# A nanobody against the helical face of a plasmid stabilization protein

The starting design is a nanobody of 113 residues that lies across a helical surface of its target, a plasmid stabilization protein from Campylobacterota. Every structure here is a prediction, and every statement about binding is inferred from those predictions rather than measured.

Target, possibly one domain of the full protein: MEQSVRFDLEFDVIVQFIAKDSPLRALKFFDEVIDKIENIPNNPYAYRKKENAIDKNVRELIYKGYTIPFEIDNKKQKIIILGIFNQNLWE

Starting design: QVQLQESGGGLVQAGGSLRLSCAASGNTFIYSTDGWYRQAPGKEREFVAAILSENITLYADSVKGRFTISRDNAKNTVYLQMNSLKPEDTAVYYCASKSLSYWGQGTQVTVSS

Backbone model:
């Protein structure tokens, strides 16, 4: 399994935002997201398809309002974590 | 089954520098987080810094820009470089791993004026 540079940068932003309120909550959130990501290879096709995806092998993990898109690369037999973002339901 | 041992504490004048080390033994988890905490006399233990991955670090506002956390995975060792030390940084510094599941015994840092 592979994590993209975009995922690393986006994850850092979210973790820093949570840490302004509580460093301990940020540490727990980080561990929980990593645990969810590490579980993807157990059944990658159980996750929903990304809407309007150009590449049909892109799926999404949803956790606590965050969307984590990932790509299933069957030829190289790996999962690529593409990003993490909060669609932010607040206007 | 992780054992943590801190080192590098001591007495230093204000404005000086120290580097703390935390050596870990036992199993290392891929998603393990590591951090530093400190406790001054009569106060509660407080967060100082954590390294969550190679690219994600956290700092308390009081130490941001002065302290740097790093990790050497080959040596299972976490470092805290402390620069521009102030008397209010005086405390026992503890390292912790895996979201506070494992703690070291602490190392004393004393910053004199």
């Amino acid at each position: 399994m592979e994590q993209s540079v975009r995922f690393d940068l986006e994850f850092d932003v979210i973790v820093q935002f949570i840490a302004k309120d509580s460093p301990l909550r940020a540490l727990k959130f980080f561990d929980e997201v990593i645990d969810k990501i590490e579980n993807i290879p157990n059944n990658p096709y159980a996750y929903r398809k990304k809407e309007n995806a150009i590449d049909k092998n892109v799926r999404e993990l949803i956790y606590k309002g965050y969307t984590i898109p990932f790509e299933i690369d069957n030829k190289k037999q790996k999962i690529i974590i593409l990003g993490i973002f909060n669609q932010n339901l607040w206007e | 089954q992780v054992q943590l041992q801190e080192s590098g504490g001591g007495l230093v004048q204000a404005g000086g520098s120290l580097r703390l080390s935390c050596a870990a033994s036992g199993n290392t988890f891929i998603y393990s987080t590591d951090g530093w905490y400190r406790q001054a006399p009569g106060k509660e233990r407080e967060f100082v810094a954590a390294i969550l991955s190679e690219n994600i670090t956290l700092y308390a506002d009081s130490v941001k820009g002065r302290f740097t956390i790093s990790r050497d995975n080959a040596k299972n060792t976490v470092y805290l470089q402390m620069n521009s030390l102030k008397p209010e940084d005086t405390a026992v510094y503890y390292c912790a791993s895996k979201s506070l599941s494992y703690w070291g015994q602490g190392t004393q840092v004393t910053v004199s004026s």

Numbering runs sequentially along each chain and follows no antibody scheme. The target's L27 and F30 form a nonpolar patch, covered by the binder's T33 in CDR1 and L52 in CDR2. Further along CDR2, I56 rests on target F11, D12, V15 and F30, the backbone of binder T57 hydrogen-bonds to target Q16, and binder L58 spans target V15, A19 and L27. Framework residues Y37 and F47 meet target L24 and P23 respectively, while S99 in CDR3 hydrogen-bonds to target D31.

Each candidate is made from, and compared with, the best design so far, called the reference.

## CDR2 and the nonpolar patch

The first candidate carries L58→H and is predicted to destabilize the complex greatly. Leucine lies against target V15, A19 and L27, none of which offers a polar side chain to partner an imidazole. The mutant cannot be placed reliably, but a likely cause is the cost of burying histidine's nitrogens against hydrocarbon.

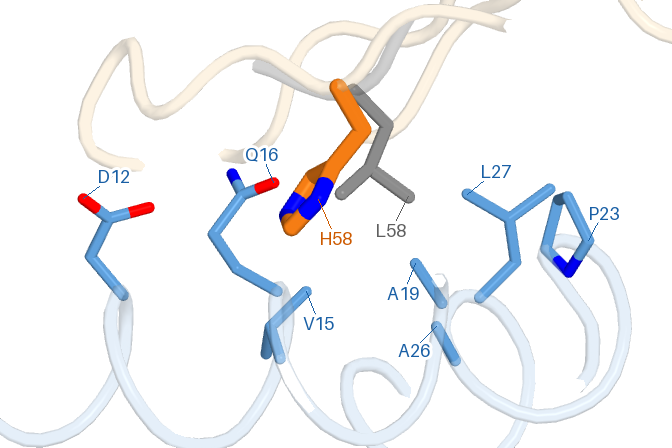
L58→H overlaid on the reference pose near target V15, A19 and L27, with the old side chain in gray, the new in orange and target residues in blue. Only one of the repeated predictions is pictured each time, with dashes for its possible hydrogen bonds; the discussion ignores those that don't recur across predictions.

Together, Y31→H, L52→I and I56→T are predicted to destabilize the complex. Binder H31 remains as peripheral as the tyrosine, and I52 keeps target L27 and F30 while adding V15. Binder T56 trades isoleucine's broad packing for a hydrogen bond to target D12. Elsewhere, binder A50 gains target L27, but binder T57 and L58 lose target Q16 and V15 respectively. The new contacts may not repay the lost ones.

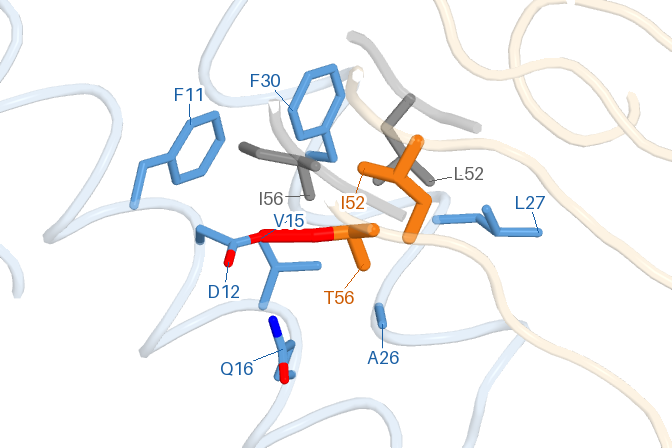
I56→T and L52→I beside target D12, V15, L27 and F30.

A large destabilization is predicted for T33→S, L52→H and T57→D. No dependable pose emerges, so only the old contacts offer clues. Both binder residues covering target L27 and F30 become more polar, and the aspartate brings negative charge near a helix that already carries target D12.

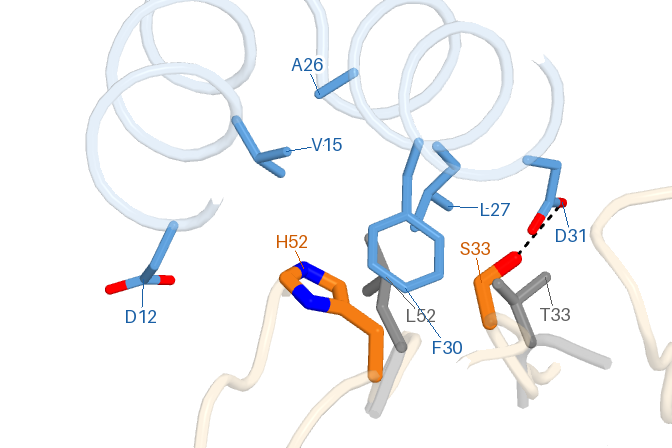
L52→H and T33→S with target L27, F30 and D31.

The candidate with T33→H, L52→V and I56→K is predicted to destabilize the complex. Its position on the target is uncertain. All the replaced residues touch target F30, and a bulkier histidine and a charged lysine may be poor neighbors for that ring.

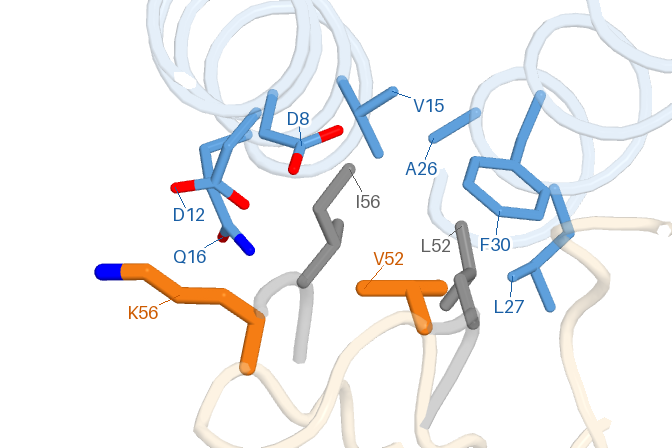
I56→K and L52→V near target D12, V15, L27 and F30.

Combining I56→D, L58→I and S99→Q is predicted to destabilize the complex severely, and the new contacts cannot be assigned. Aspartate would put a carboxylate where isoleucine meets target D12 and F30, inviting repulsion from the former and offering little to the latter. The altered branching at binder position 58, or the longer side chain facing target D31, could also contribute.

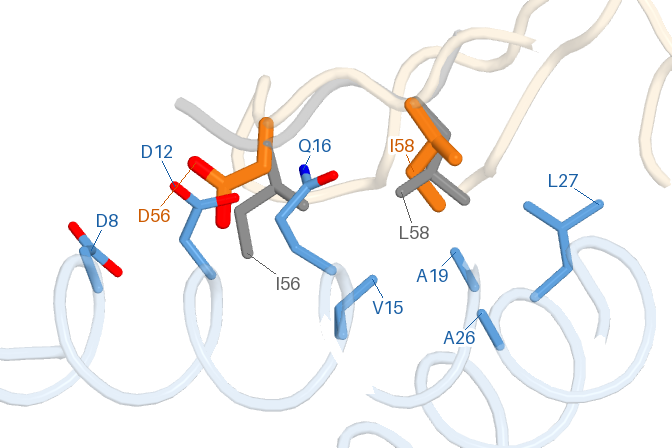
L58→I and I56→D overlaid on the reference pose, with target D12, V15, A19 and L27.

With I56→M, T57→S and S99→N, predicted stability is essentially unchanged, and the reference stays. Methionine covers the same target residues as isoleucine. Serine keeps the bond to target Q16, as suits an interaction made by the backbone. Asparagine only grazes target D31, while binder A50 gains contact with target L27, so small losses and gains may cancel.

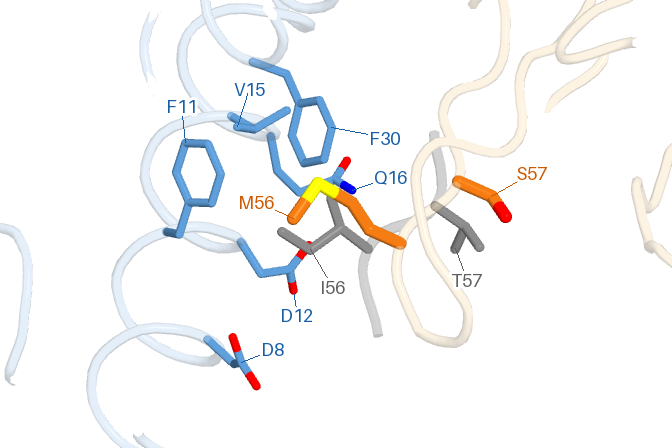
I56→M and T57→S with target F11, D12, V15, Q16 and F30.

The mutations T33→N, A50→P and L52→Q are predicted to destabilize the complex strongly. No trustworthy pose is found. Polar amides replace the residues covering target L27 and F30, and would probably shed water there without finding partners. Proline, replacing an alanine that only brushes target L27, may also distort the start of CDR2.

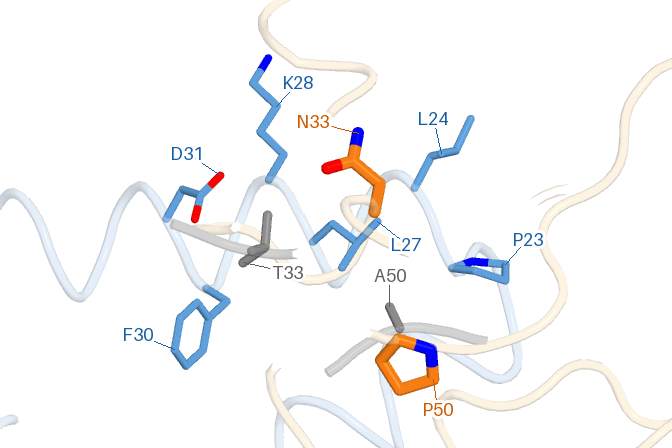
T33→N and A50→P overlaid on the reference pose near target L24, L27, F30 and D31.

## CDR1 and the surface around target D31

The set Y31→L, T33→S and I56→V is predicted to stabilize the complex. Binder L31 settles against target I34, which tyrosine hardly reaches. Binder S33 keeps contact with target L27, gives up F30, and hydrogen-bonds to target D31 through both backbone and side chain. The smaller binder V56 rests on target D12 and Q16.

Neighboring contacts shift too. Binder A50 meets target L27, binder S53 hydrogen-bonds to target D12, binder L58 exchanges target V15 for P23, and binder T57 loses its bond to target Q16. Better pairing with the target's aspartates plausibly helps, though no mutation can be credited alone. All three are carried forward in the new reference.

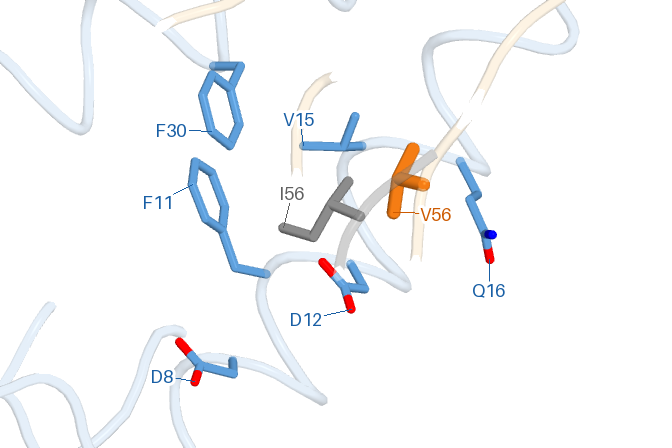
I56→V among target F11, D12, V15, Q16 and F30.

Introducing S32→T, S33→D and K98→R is predicted to destabilize the complex greatly, and leaves the pose unresolved. In the reference, binder S32 is marginal, S33 bonds to target D31, and binder K98 forms a salt bridge with target D35. Replacing the hydroxyl at position 33 with a carboxylate would set like charges together. That is the likeliest cause, since arginine preserves lysine's charge, but it is not tested separately.

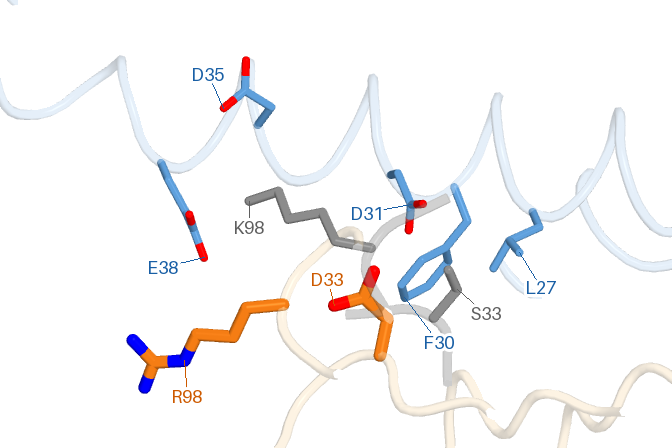
S33→D and K98→R with target L27, D31 and D35.

On its own, L52→S is predicted to destabilize the complex sharply. Leucine covers target L27 and F30, whereas the serine mutant has no well-defined placement. The mutation both removes bulk and adds a hydroxyl, and this candidate alone cannot distinguish the two effects.

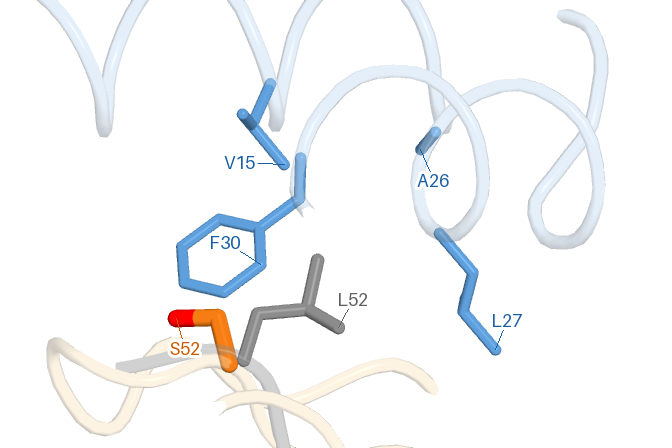
L52→S overlaid on the reference pose beside target V15, A26, L27 and F30.

The single mutation S32→H is predicted neither to stabilize nor to destabilize the complex appreciably, and it is not kept. Histidine, like serine, only skims target F30 and D31. This side chain seems to lie far enough from the target to tolerate a larger group.

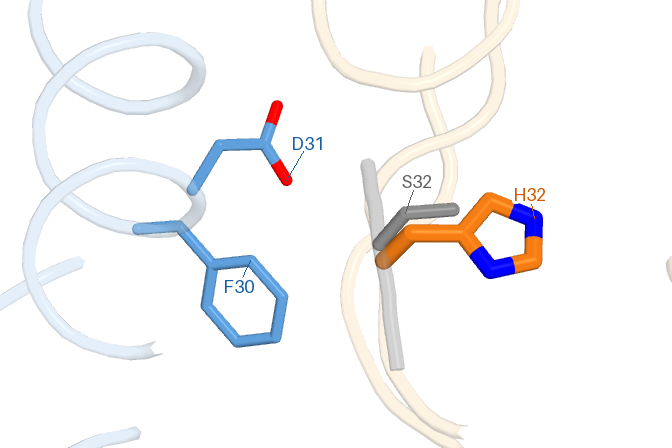
S32→H next to target F30 and D31.

For L31→N, S32→A and A50→Y, the prediction is a large destabilization. Asparagine loses leucine's close fit against target I34, binder position 32 stays marginal, and tyrosine touches target L27 as alanine does. The lost packing may matter, as may fitting a large ring where a methyl sits, but the contacts do not fully explain so large an effect.

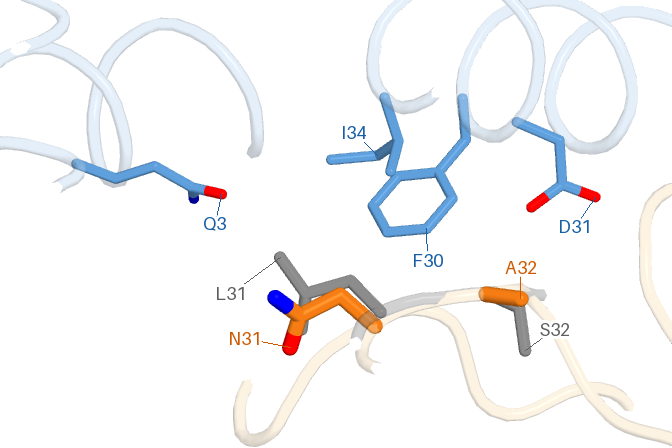
L31→N and S32→A with target Q3, F30, D31 and I34.

## Around target L27 and F30

The mutation L52→E is predicted to destabilize the complex severely. The mutant's contacts are uncertain, but in leucine's place a carboxylate would face target L27 and F30. Neither can compensate a charge removed from water, which probably accounts for the result.

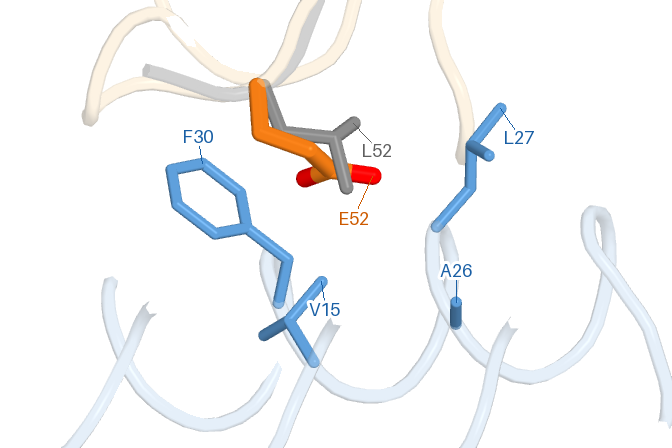
L52→E overlaid on the reference pose near target V15, A26, L27 and F30.

A candidate bearing L31→S, L52→M and S99→H is predicted to destabilize the complex. Serine loosens the contact with target I34, while methionine keeps target L27 and F30 and adds V15. In the current reference, binder S99 hydrogen-bonds to the backbone of target L27 as well as to target D31. Histidine lies against target L27, K28 and D31 but retains only the bond from its own backbone to D31. Binder S33 also loses its packing on target L27. The added surface appears not to make up for these losses.

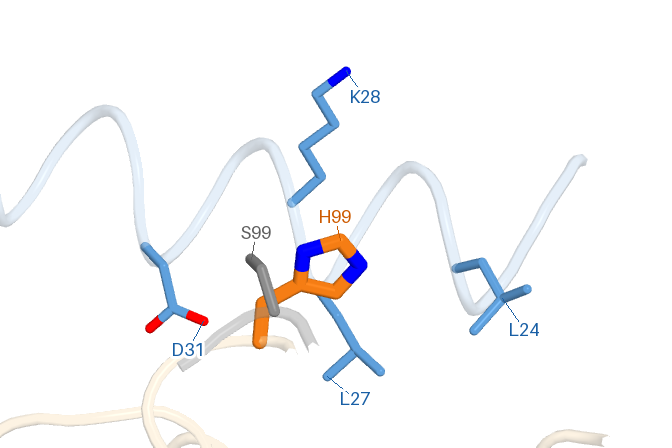
S99→H beside target L24, L27, K28 and D31.

Strong destabilization is predicted when L52→Y, N55→R and S99→R are combined. No reliable arrangement emerges. Tyrosine may crowd target L27 and F30, and arginine at binder position 99 is unlikely to reproduce serine's short-reach hydrogen bonds. Binder N55 scarcely contacts target D12 and Q16, so its replacement is harder to interpret.

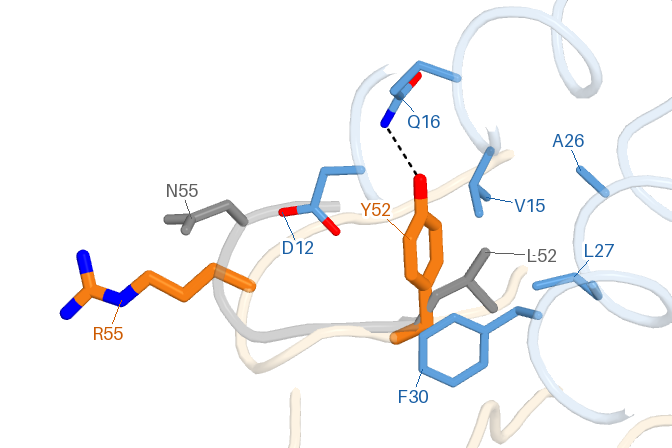
L52→Y and N55→R with target D12, Q16, L27 and F30.

The mutation L52→A is predicted to stabilize the complex, and it enters the reference. Alanine keeps contact with target F30 and releases L27. Meanwhile binder L31 gains packing on target F30, and binder L58 on target L27, suggesting that the smaller side chain lets its neighbors settle closer. Serine is nearly the same size yet fares far worse than leucine, so its fault is probably polarity rather than lack of bulk.

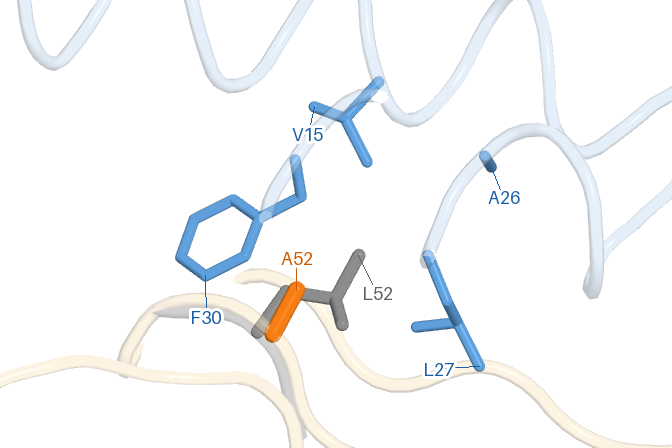
L52→A with target V15, A26, L27 and F30.

At the adjacent position, S53→T is predicted to destabilize the complex, so serine stays. Serine hydrogen-bonds to target D12, whereas threonine loses that bond and leans on target F30. Both have a hydroxyl, but the extra methyl may turn it away from the carboxylate.

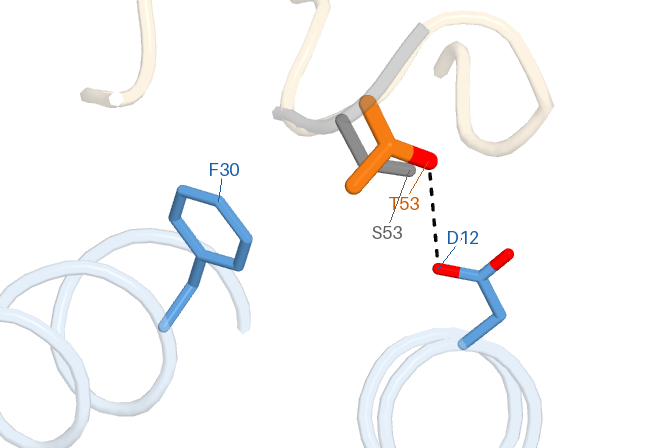
S53→T with target D12 and F30.

## The interface as a whole

The best design overall carries Y31→L, T33→S, L52→A and I56→V. It is predicted to form a much more stable complex than the starting design, although confidence in its modelled interface is only moderate.

Final design: QVQLQESGGGLVQAGGSLRLSCAASGNTFILSSDGWYRQAPGKEREFVAAIASENVTLYADSVKGRFTISRDNAKNTVYLQMNSLKPEDTAVYYCASKSLSYWGQGTQVTVSS

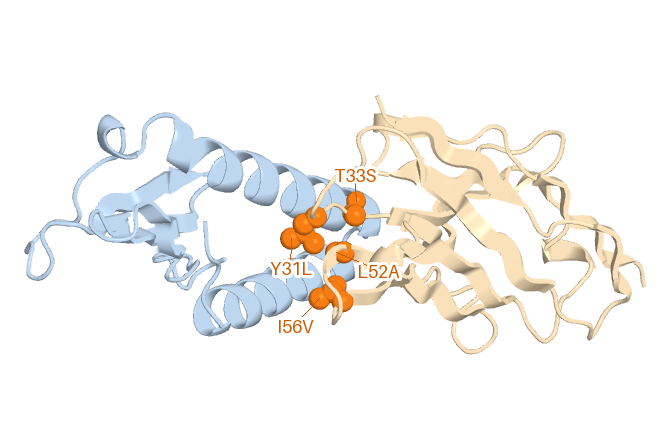
The whole final complex, with the target in pale blue, the binder in pale orange and side chains that differ from the start as orange spheres.

The predictions favor a binder that covers the target's nonpolar surface with aliphatic side chains of modest size. Alanines at binder positions 50 and 52 sit on target L27 and F30 respectively. Leucines flank them, with position 31 on target F30 and I34 and position 58 on target A19, P23 and L27. Binder V56 rests against target D12 and Q16, and the framework aromatics Y37 and F47 cover the area of target P23 and L24.

Around this surface, the predictions favor well-placed partners for the target's aspartates: serines at binder positions 33 and 99 for target D31, serine at 53 for target D12, and lysine at 98 for target D35. Binder position 32 appears more permissive.

The clearest things to avoid, each shown by a single mutation, are serine or glutamate at binder position 52, histidine at 58 and threonine at 53. With less certainty, the combined mutations also argue against acidic residues facing the target's aspartates, small polar residues at 31, and bulky replacements at 50 or 99.